The target is importin subunit alpha from Mesangiospermae.

Target sequence: MIWALTNIASGTSEHTKVVIDHGVVPIFVKLLASPSDDVREHVVWALGNVAGDFPKCHDLVLAQGALIPLLSQLNEHAKLSMLRNATWTLSNFCRGKPQPSFSQTKPALPDLQQLIHSNDEEVLTDACWALSYLSDGTNDKIQAVIEANVCPRLVELLK

Starting binder sequence: NEEGEEYKKLFVAYALKFIARVLEKSRKGKYDPEEIKELAELLEKLLELLENPDEEGDDEEFEELLEEFIEKFEKFIR

Predicted complex (target, then binder):
């Protein structure tokens, strides 16, 4: 784990690819259930870098089942640092071309609806980015976003 | 009416894109109110049409304003 985090912390796509090639993503997903707050935060951040830095990496993390454990980090007891890291990572799960399958990202909508009410500018910004990525596509995707009840808050933000 | 519903969905999608972009620029200190003023005015008009629906002319005006917003927004983000 320390070796993998060191390579991701260097921030280059070559180091991220080395981490992926060593099969550490499934290990990171399991570590989202760690009792250690520090381990979970590092792993959340690491998954965000994997999803954001390498083409099609959002497919890899989603295929390994990372979304539901990630969303569980967005609870009422989460520290602000975790909320920021998890929201940023979530936006990276939704980001990119080709877009991930909507069936894999749709479960994030209830949590995103709550996150757009955040008083923290970083959380709010990344939650709005995630929603914008989810609504960038077919009418079915946009309709699902609307059905998540985000529109009243969007009106507030536009004013 | 299915065509009107498609334009409302498109409005939501572009409103989200606009909000996310403005929040990012504001957080990074790159916010220039003059750059976004025209876009924000178009969104305000679009929102007024949605909140105060009328039977006549509003659907066409909404569609025209939304198309204008999309065109200008795409230039803004380039």
């Amino acid at each position: 784990m320390i070796w993998a985090l060191t390579n991701i912390a260097s921030g280059t796509s070559e180091h991220t690819k080395v981490v992926i090639d060593h099969g550490v993503v499934p290990i990171f997903v399991k570590l989202l259930a760690s009792p250690s707050d520090d381990v979970r935060e590092h792993v959340v951040w690491a998954l965000g870098n994997v999803a954001g830095d390498f083409p099609k990496c959002h497919d890899l993390v989603l295929a390994q089942g990372a979304l539901i454990p990630l969303l569980s980090q967005l609870n009422e007891h989460a520290k602000l640092s975790m909320l920021r890291n998890a929201t940023w990572t979530l936006s990276n799960f939704c980001r990119g071309k080709p877009q991930p399958s909507f069936s894999q990202t749709k479960p994030a909508l209830p949590d995103l609806q709550q996150l757009i009410h955040s008083n923290d500018e970083e959380v709010l910004t990344d939650a709005c980015w995630a929603l914008s990525y989810l609504s960038d596509g077919t009418n079915d995707k946009i309709q699902a976003v609307i059905e998540a009840n985000v529109c009243p808050r969007l009106v507030e933000l536009l004013k | 009416n299915e065509e009107g519903e498609e334009y409302k969905k498109l409005f939501v999608a572009y409103a989200l894109k606009f909000i996310a972009r403005v929040l990012e620029k504001s957080r990074k200190g790159k916010y220039d109110p003059e750059e976004i003023k025209e876009l924000a005015e178009l969104l305000e008009k679009l929102l007024e049409l949605l909140e105060n629906p009328d039977e006549e002319g509003d659907d066409e005006e909404f569609e025209e304003l939304l198309e204008e917003f999309i065109e200008k927004f795409e230039k803004f983000i380039r």

All structures here are generated by a model, and all effects on binding are predicted from them, not measured.

The first variant makes two swaps in the binder's first helix, A20L and L23M. A20 sits against the target's C128 and W129, and L23 against its L124, T125 and C128. Computed binding drops sharply, so the starting design stays. The model cannot place this variant reliably, which leaves no new contacts to inspect and no way to divide the blame.

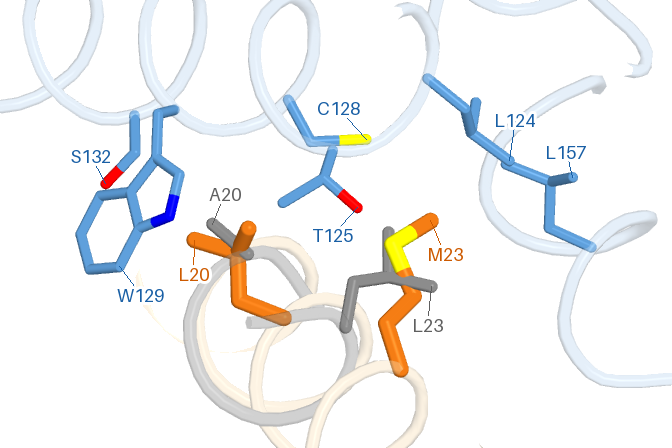
A20L and L23M beside target L124, T125, C128 and W129, with old side chains in gray, new ones in orange and target residues in blue. Each close-up shows one of several predicted models, with close polar atoms joined by dashes; the discussion ignores those that don't recur across predictions.

A20L appears again, now with I19V. The binder's I19 touches target C128, L154, L157 and L158. Computed binding is about level, and neither swap is kept. L20 still meets C128 and W129, while V19 retains only L154 and L158, and the binder shifts on the target. Leucine can therefore fit at position 20, perhaps helped by that shift, which suggests that the earlier drop involves L23M, alone or in combination.

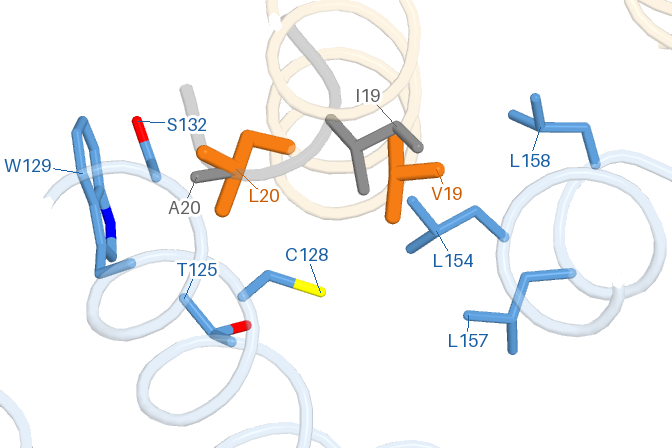
I19V and A20L near target C128, W129, L154, L157 and L158.

Next come A13V in the first helix and E51H in the second. A13 rests on target I142, whereas E51 only grazes target V155. Computed binding goes far down, and the pair is discarded. No dependable bound arrangement emerges. Branched valine may crowd a spot that suits alanine, though the two swaps are not tested separately.

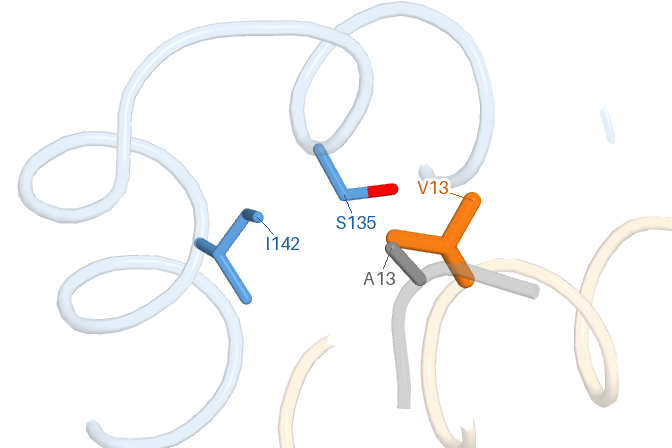
A13V beside target S135 and I142.

L42I changes a second-helix residue that has no lasting contact with the target. Computed binding hardly moves, and L42 stays. Isoleucine makes no steady contact either, so the target probably sees much the same binder surface.

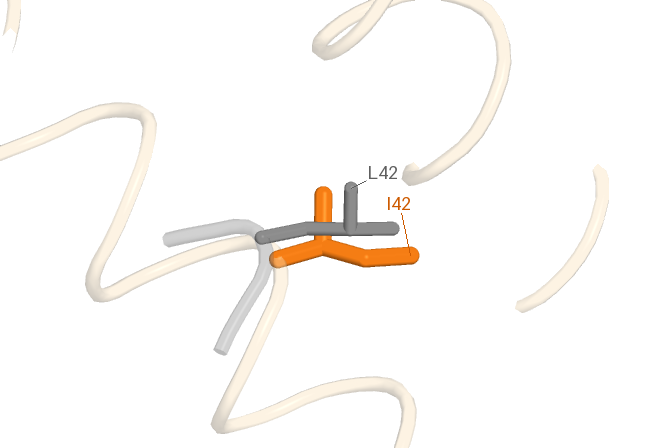
L42I in the binder, with no target residue near enough to draw.

The next variant combines L23R with R27Y. L23 lies on target L124, T125 and C128, and R27, a helical turn along, lies on target E121 and E122. There is little change in computed binding, and neither swap is carried forward. R23 keeps L124 and forms a salt bridge with E121, while Y27 touches both glutamates. The new charge pair may compensate for lost packing.

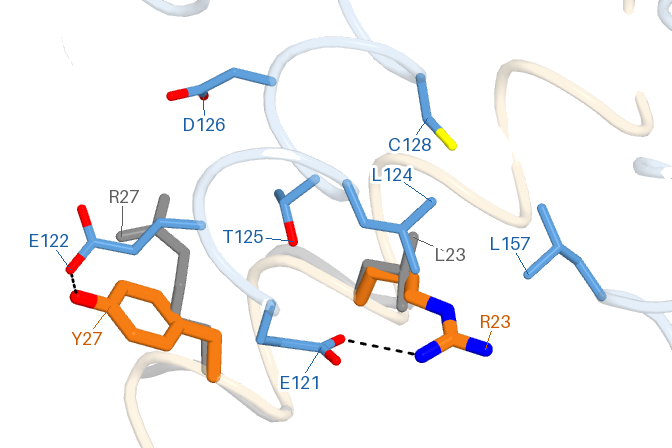
L23R and R27Y near target E121, E122, L124, T125 and C128.

K9L and L47A alter one residue in each of the first two helices. K9 runs along target N139, I142 and Q143, and L47 meets target V155. Computed binding falls steeply, so both swaps are dropped. The model finds no trustworthy placement. Losing lysine's polar tip or shortening the hydrophobic side chain facing V155 could each be responsible.

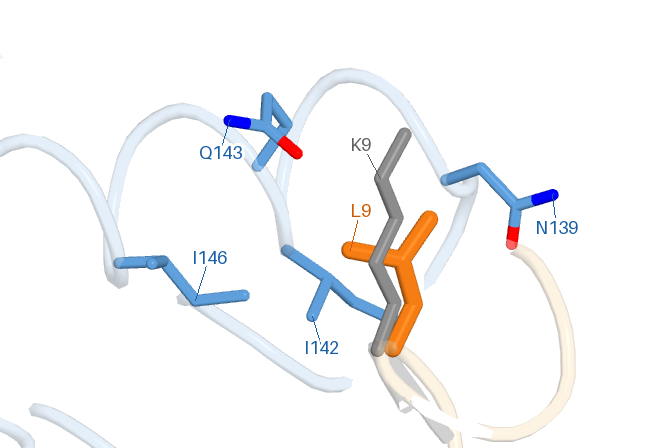
K9L beside target N139, I142, Q143 and I146.

L16I acts alone in the middle of the first helix, where leucine contacts target L131, S132 and L154. Computed binding goes up, making this the best design so far. I16 has the same partners, so the contacts alone do not explain the gain. Isoleucine is the same size as leucine but branches closer to the backbone, and that shape may fit this largely hydrophobic patch more closely.

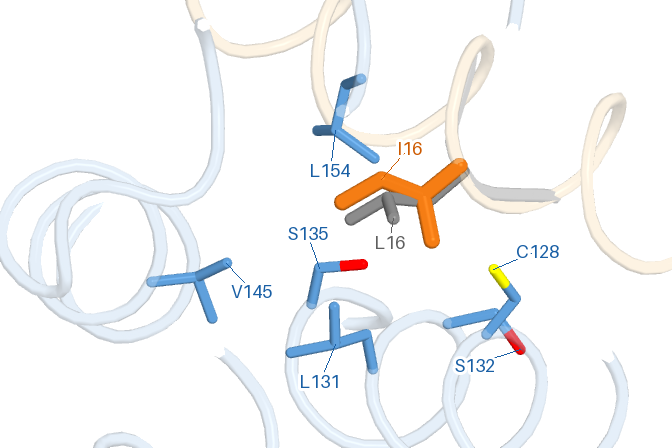
L16I among target L131, S132 and L154.

With I16 in place, E24W replaces a binder glutamate that leans on target W129. The result is a rise in computed binding, and the swap is kept. W24 also lies against W129. Nearby, binder R27 gains a salt bridge to target E122, and binder R21 loses its contact with W129. A broad aromatic ring probably covers the target's tryptophan better than a charged carboxylate, which is costly to pull out of water.

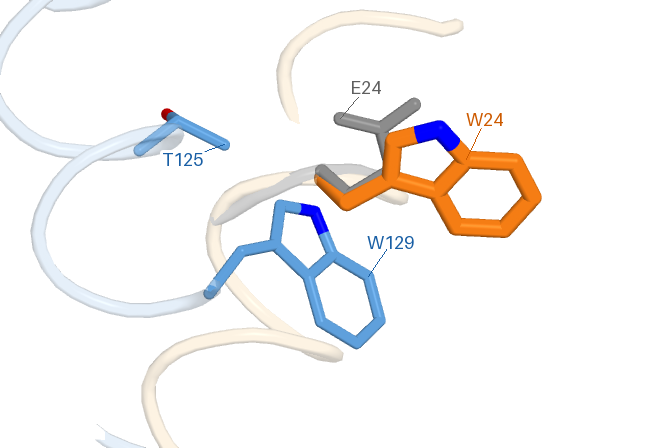
E24W next to target T125 and W129.

L23V and L47Q replace two binder leucines, the first touching target L124, T125 and C128, the second target V155. Computed binding goes down a long way, and both leucines stay. The variant's position on the target is too uncertain to read contacts from. Valine is shorter and less comfortable in a helix, and glutamine brings a polar group to a nonpolar neighbour, so either could contribute.

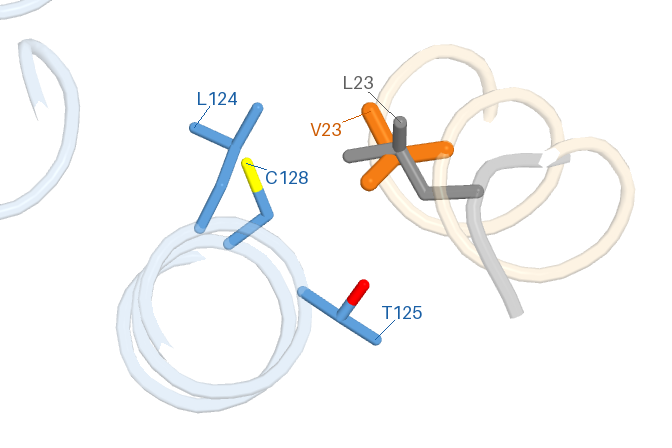
L23V beside target L124, T125 and C128.

K9E arrives together with K17P. In the best design so far, K9 touches target N139, I142 and Q143 and hydrogen-bonds to Q143, while K17 forms a salt bridge with target D136. A large fall in computed binding follows, and the variant is set aside. It yields no reliable complex. Proline cannot make the salt bridge and tends to disrupt a helix, making it a plausible cause, but the charge reversal at position 9 may matter too.

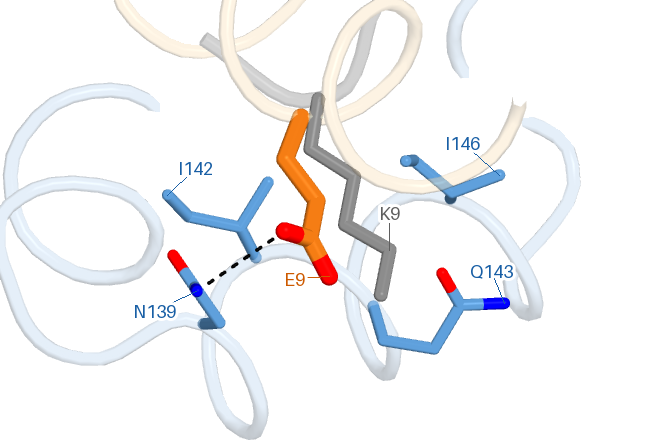
K9E near target N139, I142, Q143 and I146.

Another variant pairs K9F with L47I, changing the lysine at target N139, I142 and Q143 and the leucine at target V155. Computed binding is much lower, and neither is adopted. F9 keeps the lysine's neighbours and adds target I146, but has no hydrogen bond to Q143. I47 touches target L158 instead of V155, and binder V12 picks up target I142. The added nonpolar contact apparently does not make up for what is lost at Q143, V155 or both.

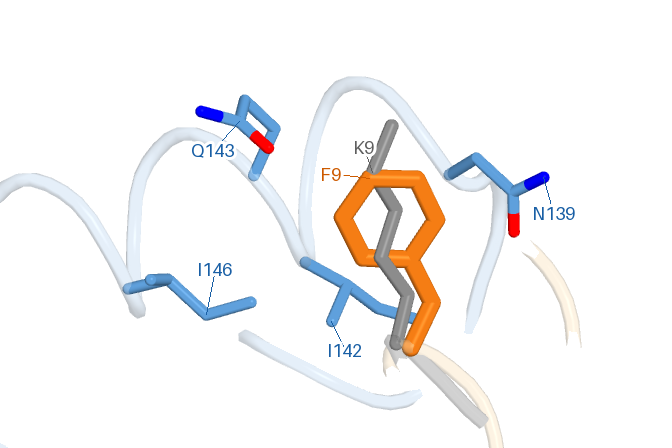
K9F beside target N139, I142, Q143 and I146.

K9T changes that same lysine, alongside A15I at an alanine that only brushes target L158. This pair sends computed binding far down and is not kept. T9 reaches target N139 and I142 but not Q143, while I15 settles against L158. Every variant that replaces K9 fares badly, suggesting that its long, positively charged side chain suits this site. Each carries a second swap, however, so the case is circumstantial.

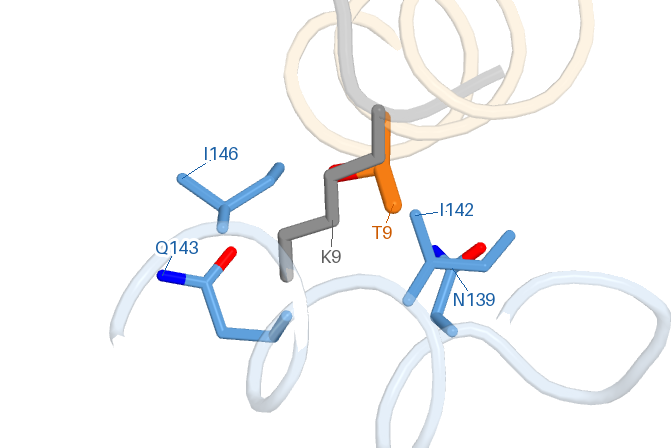
K9T near target N139, I142, Q143 and I146.

E44L replaces a second-helix glutamate with no consistent target partner. Computed binding stays roughly where it is, so E44 remains. L44 reaches target L158, but the hydrogen bond from binder K9 to target Q143 disappears. These changes may offset each other, or both may be minor.

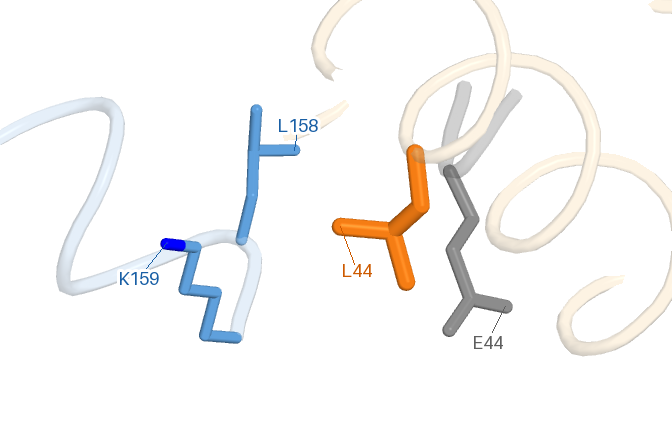
E44L beside target L158 and K159.

W24E and R27K are tried together. W24 covers target W129, and R27 touches target E121, E122 and T125, with a salt bridge to E122. Computed binding goes down, leaving W24 and R27 in place. E24 makes only glancing contact with T125 and W129, and K27 touches just E122, without the salt bridge. Binder K9 also loses its hydrogen bond. Undoing the earlier tryptophan gain probably explains at least part of the decline.

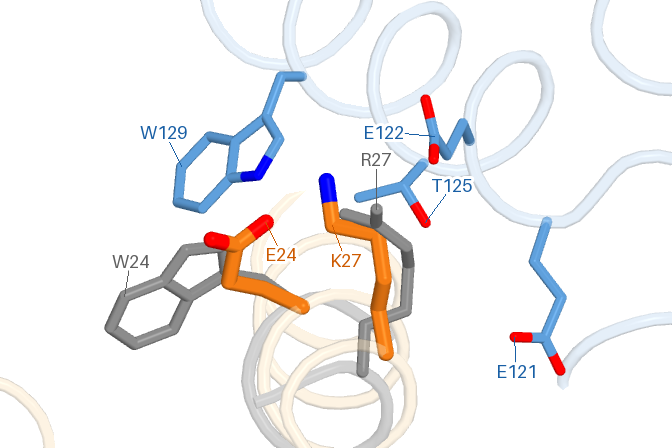
W24E and R27K near target E121, E122, T125 and W129.

G4A and A15L both fall in the first helix. G4 has no regular contact with the target, and A15 is just within reach of target L158. Computed binding climbs, and both swaps enter the best design so far. A4 stays off the interface, while L15 nestles against target L154 and L158. Binder L43 gains contact with L158 as I19 loses it, and K9 gives up its hydrogen bond to target Q143, so that bond appears dispensable. Fuller coverage of the target's leucines is a likely benefit, but alanine also favors a helix more than glycine does, and the two effects cannot be separated.

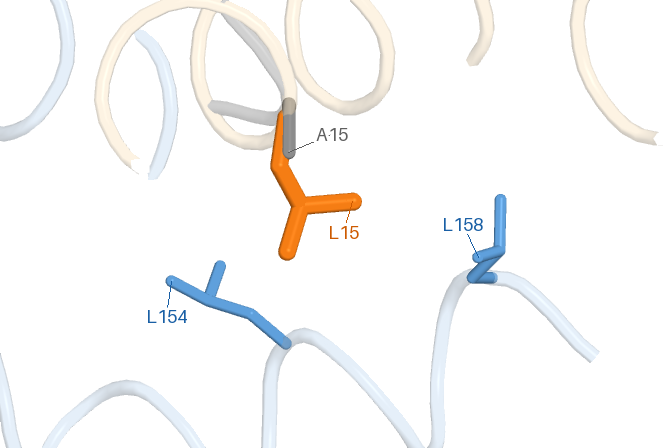
A15L beside target L154 and L158.

L23E is a single swap at the binder leucine facing target L124, T125 and C128. It lowers computed binding, and L23 is retained. E23 keeps L124 and T125 but loses C128, while binder I19 regains target L158. Arginine here also loses C128, yet is tolerated in company with R27Y. Charge may explain the difference, since arginine pairs with target E121 and glutamate would be repelled by it.

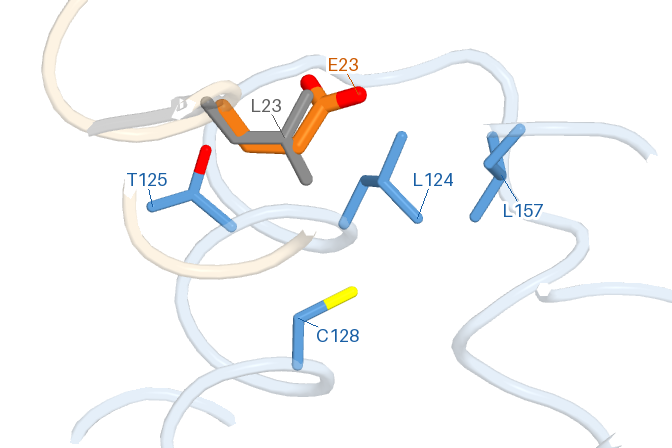
L23E near target L124, T125, C128 and L157.

R21H in the first helix comes with A40S in the second. In the best design so far, R21 again touches target W129, and A40 skims target L158. Computed binding goes up, and both swaps are kept. H21 lies against W129, and S40 remains at the fringe of L158. Histidine's ring may suit the tryptophan, but the unchanged contacts do not show why the pair helps or which swap matters.

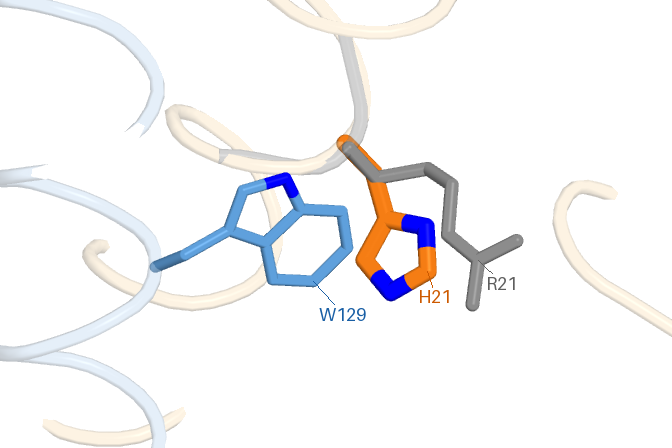
R21H beside target W129.

The best design overall carries G4A, A15L, L16I, R21H, E24W and A40S. Its computed binding is far above that of the starting design, and its interface is predicted with confidence.

Final binder sequence: NEEAEEYKKLFVAYLIKFIAHVLWKSRKGKYDPEEIKELSELLEKLLELLENPDEEGDDEEFEELLEEFIEKFEKFIR

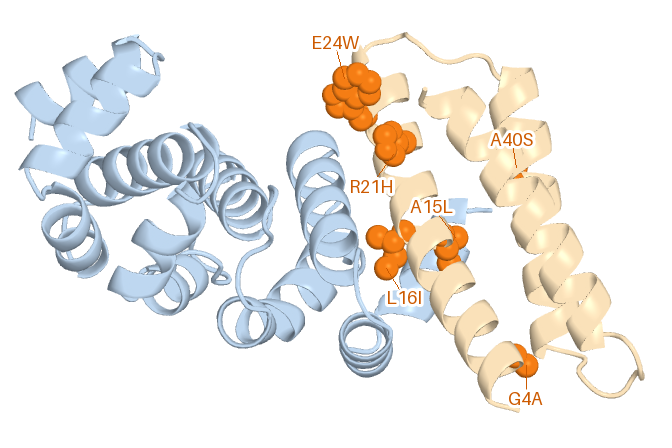
The whole final complex, with the target in pale blue, the binder in pale orange and the side chains that differ from the start as orange spheres.

For this target, the predictions favor a helix with a hydrophobic middle and charged side chains around it. Binder V12, L15, I16, F18 and I19 cover the patch formed by target L131, I146, C151, L154, L157 and L158. Shape seems to count here, since isoleucine is preferred to leucine at 16, and leucine at 15 is favored together with alanine at 4. The second helix adds L43 and E44 at target L158, and L47 at target V155.

Around target W129, the predictions favor tryptophan at binder position 24, and histidine at 21 when paired with serine at 40. Alanine suffices at 20, and no tested replacement improves on leucine at 23. Long, positively charged side chains appear to suit the edges: binder K9 along target N139, I142 and Q143, K17 paired with target D136, and R27 beside target E121 and E122.

The clearest thing to avoid is negative charge at binder position 23 or 24. The predictions also argue against replacing K9 or L47, enlarging A13 to valine, putting methionine or valine at 23, and placing proline at 17, though each of these warnings rests on paired swaps. Extra hydrophobic contact does not raise computed binding automatically, and it looks most useful on the first helix, facing the target's leucine patch and W129, with the surrounding contacts largely preserved.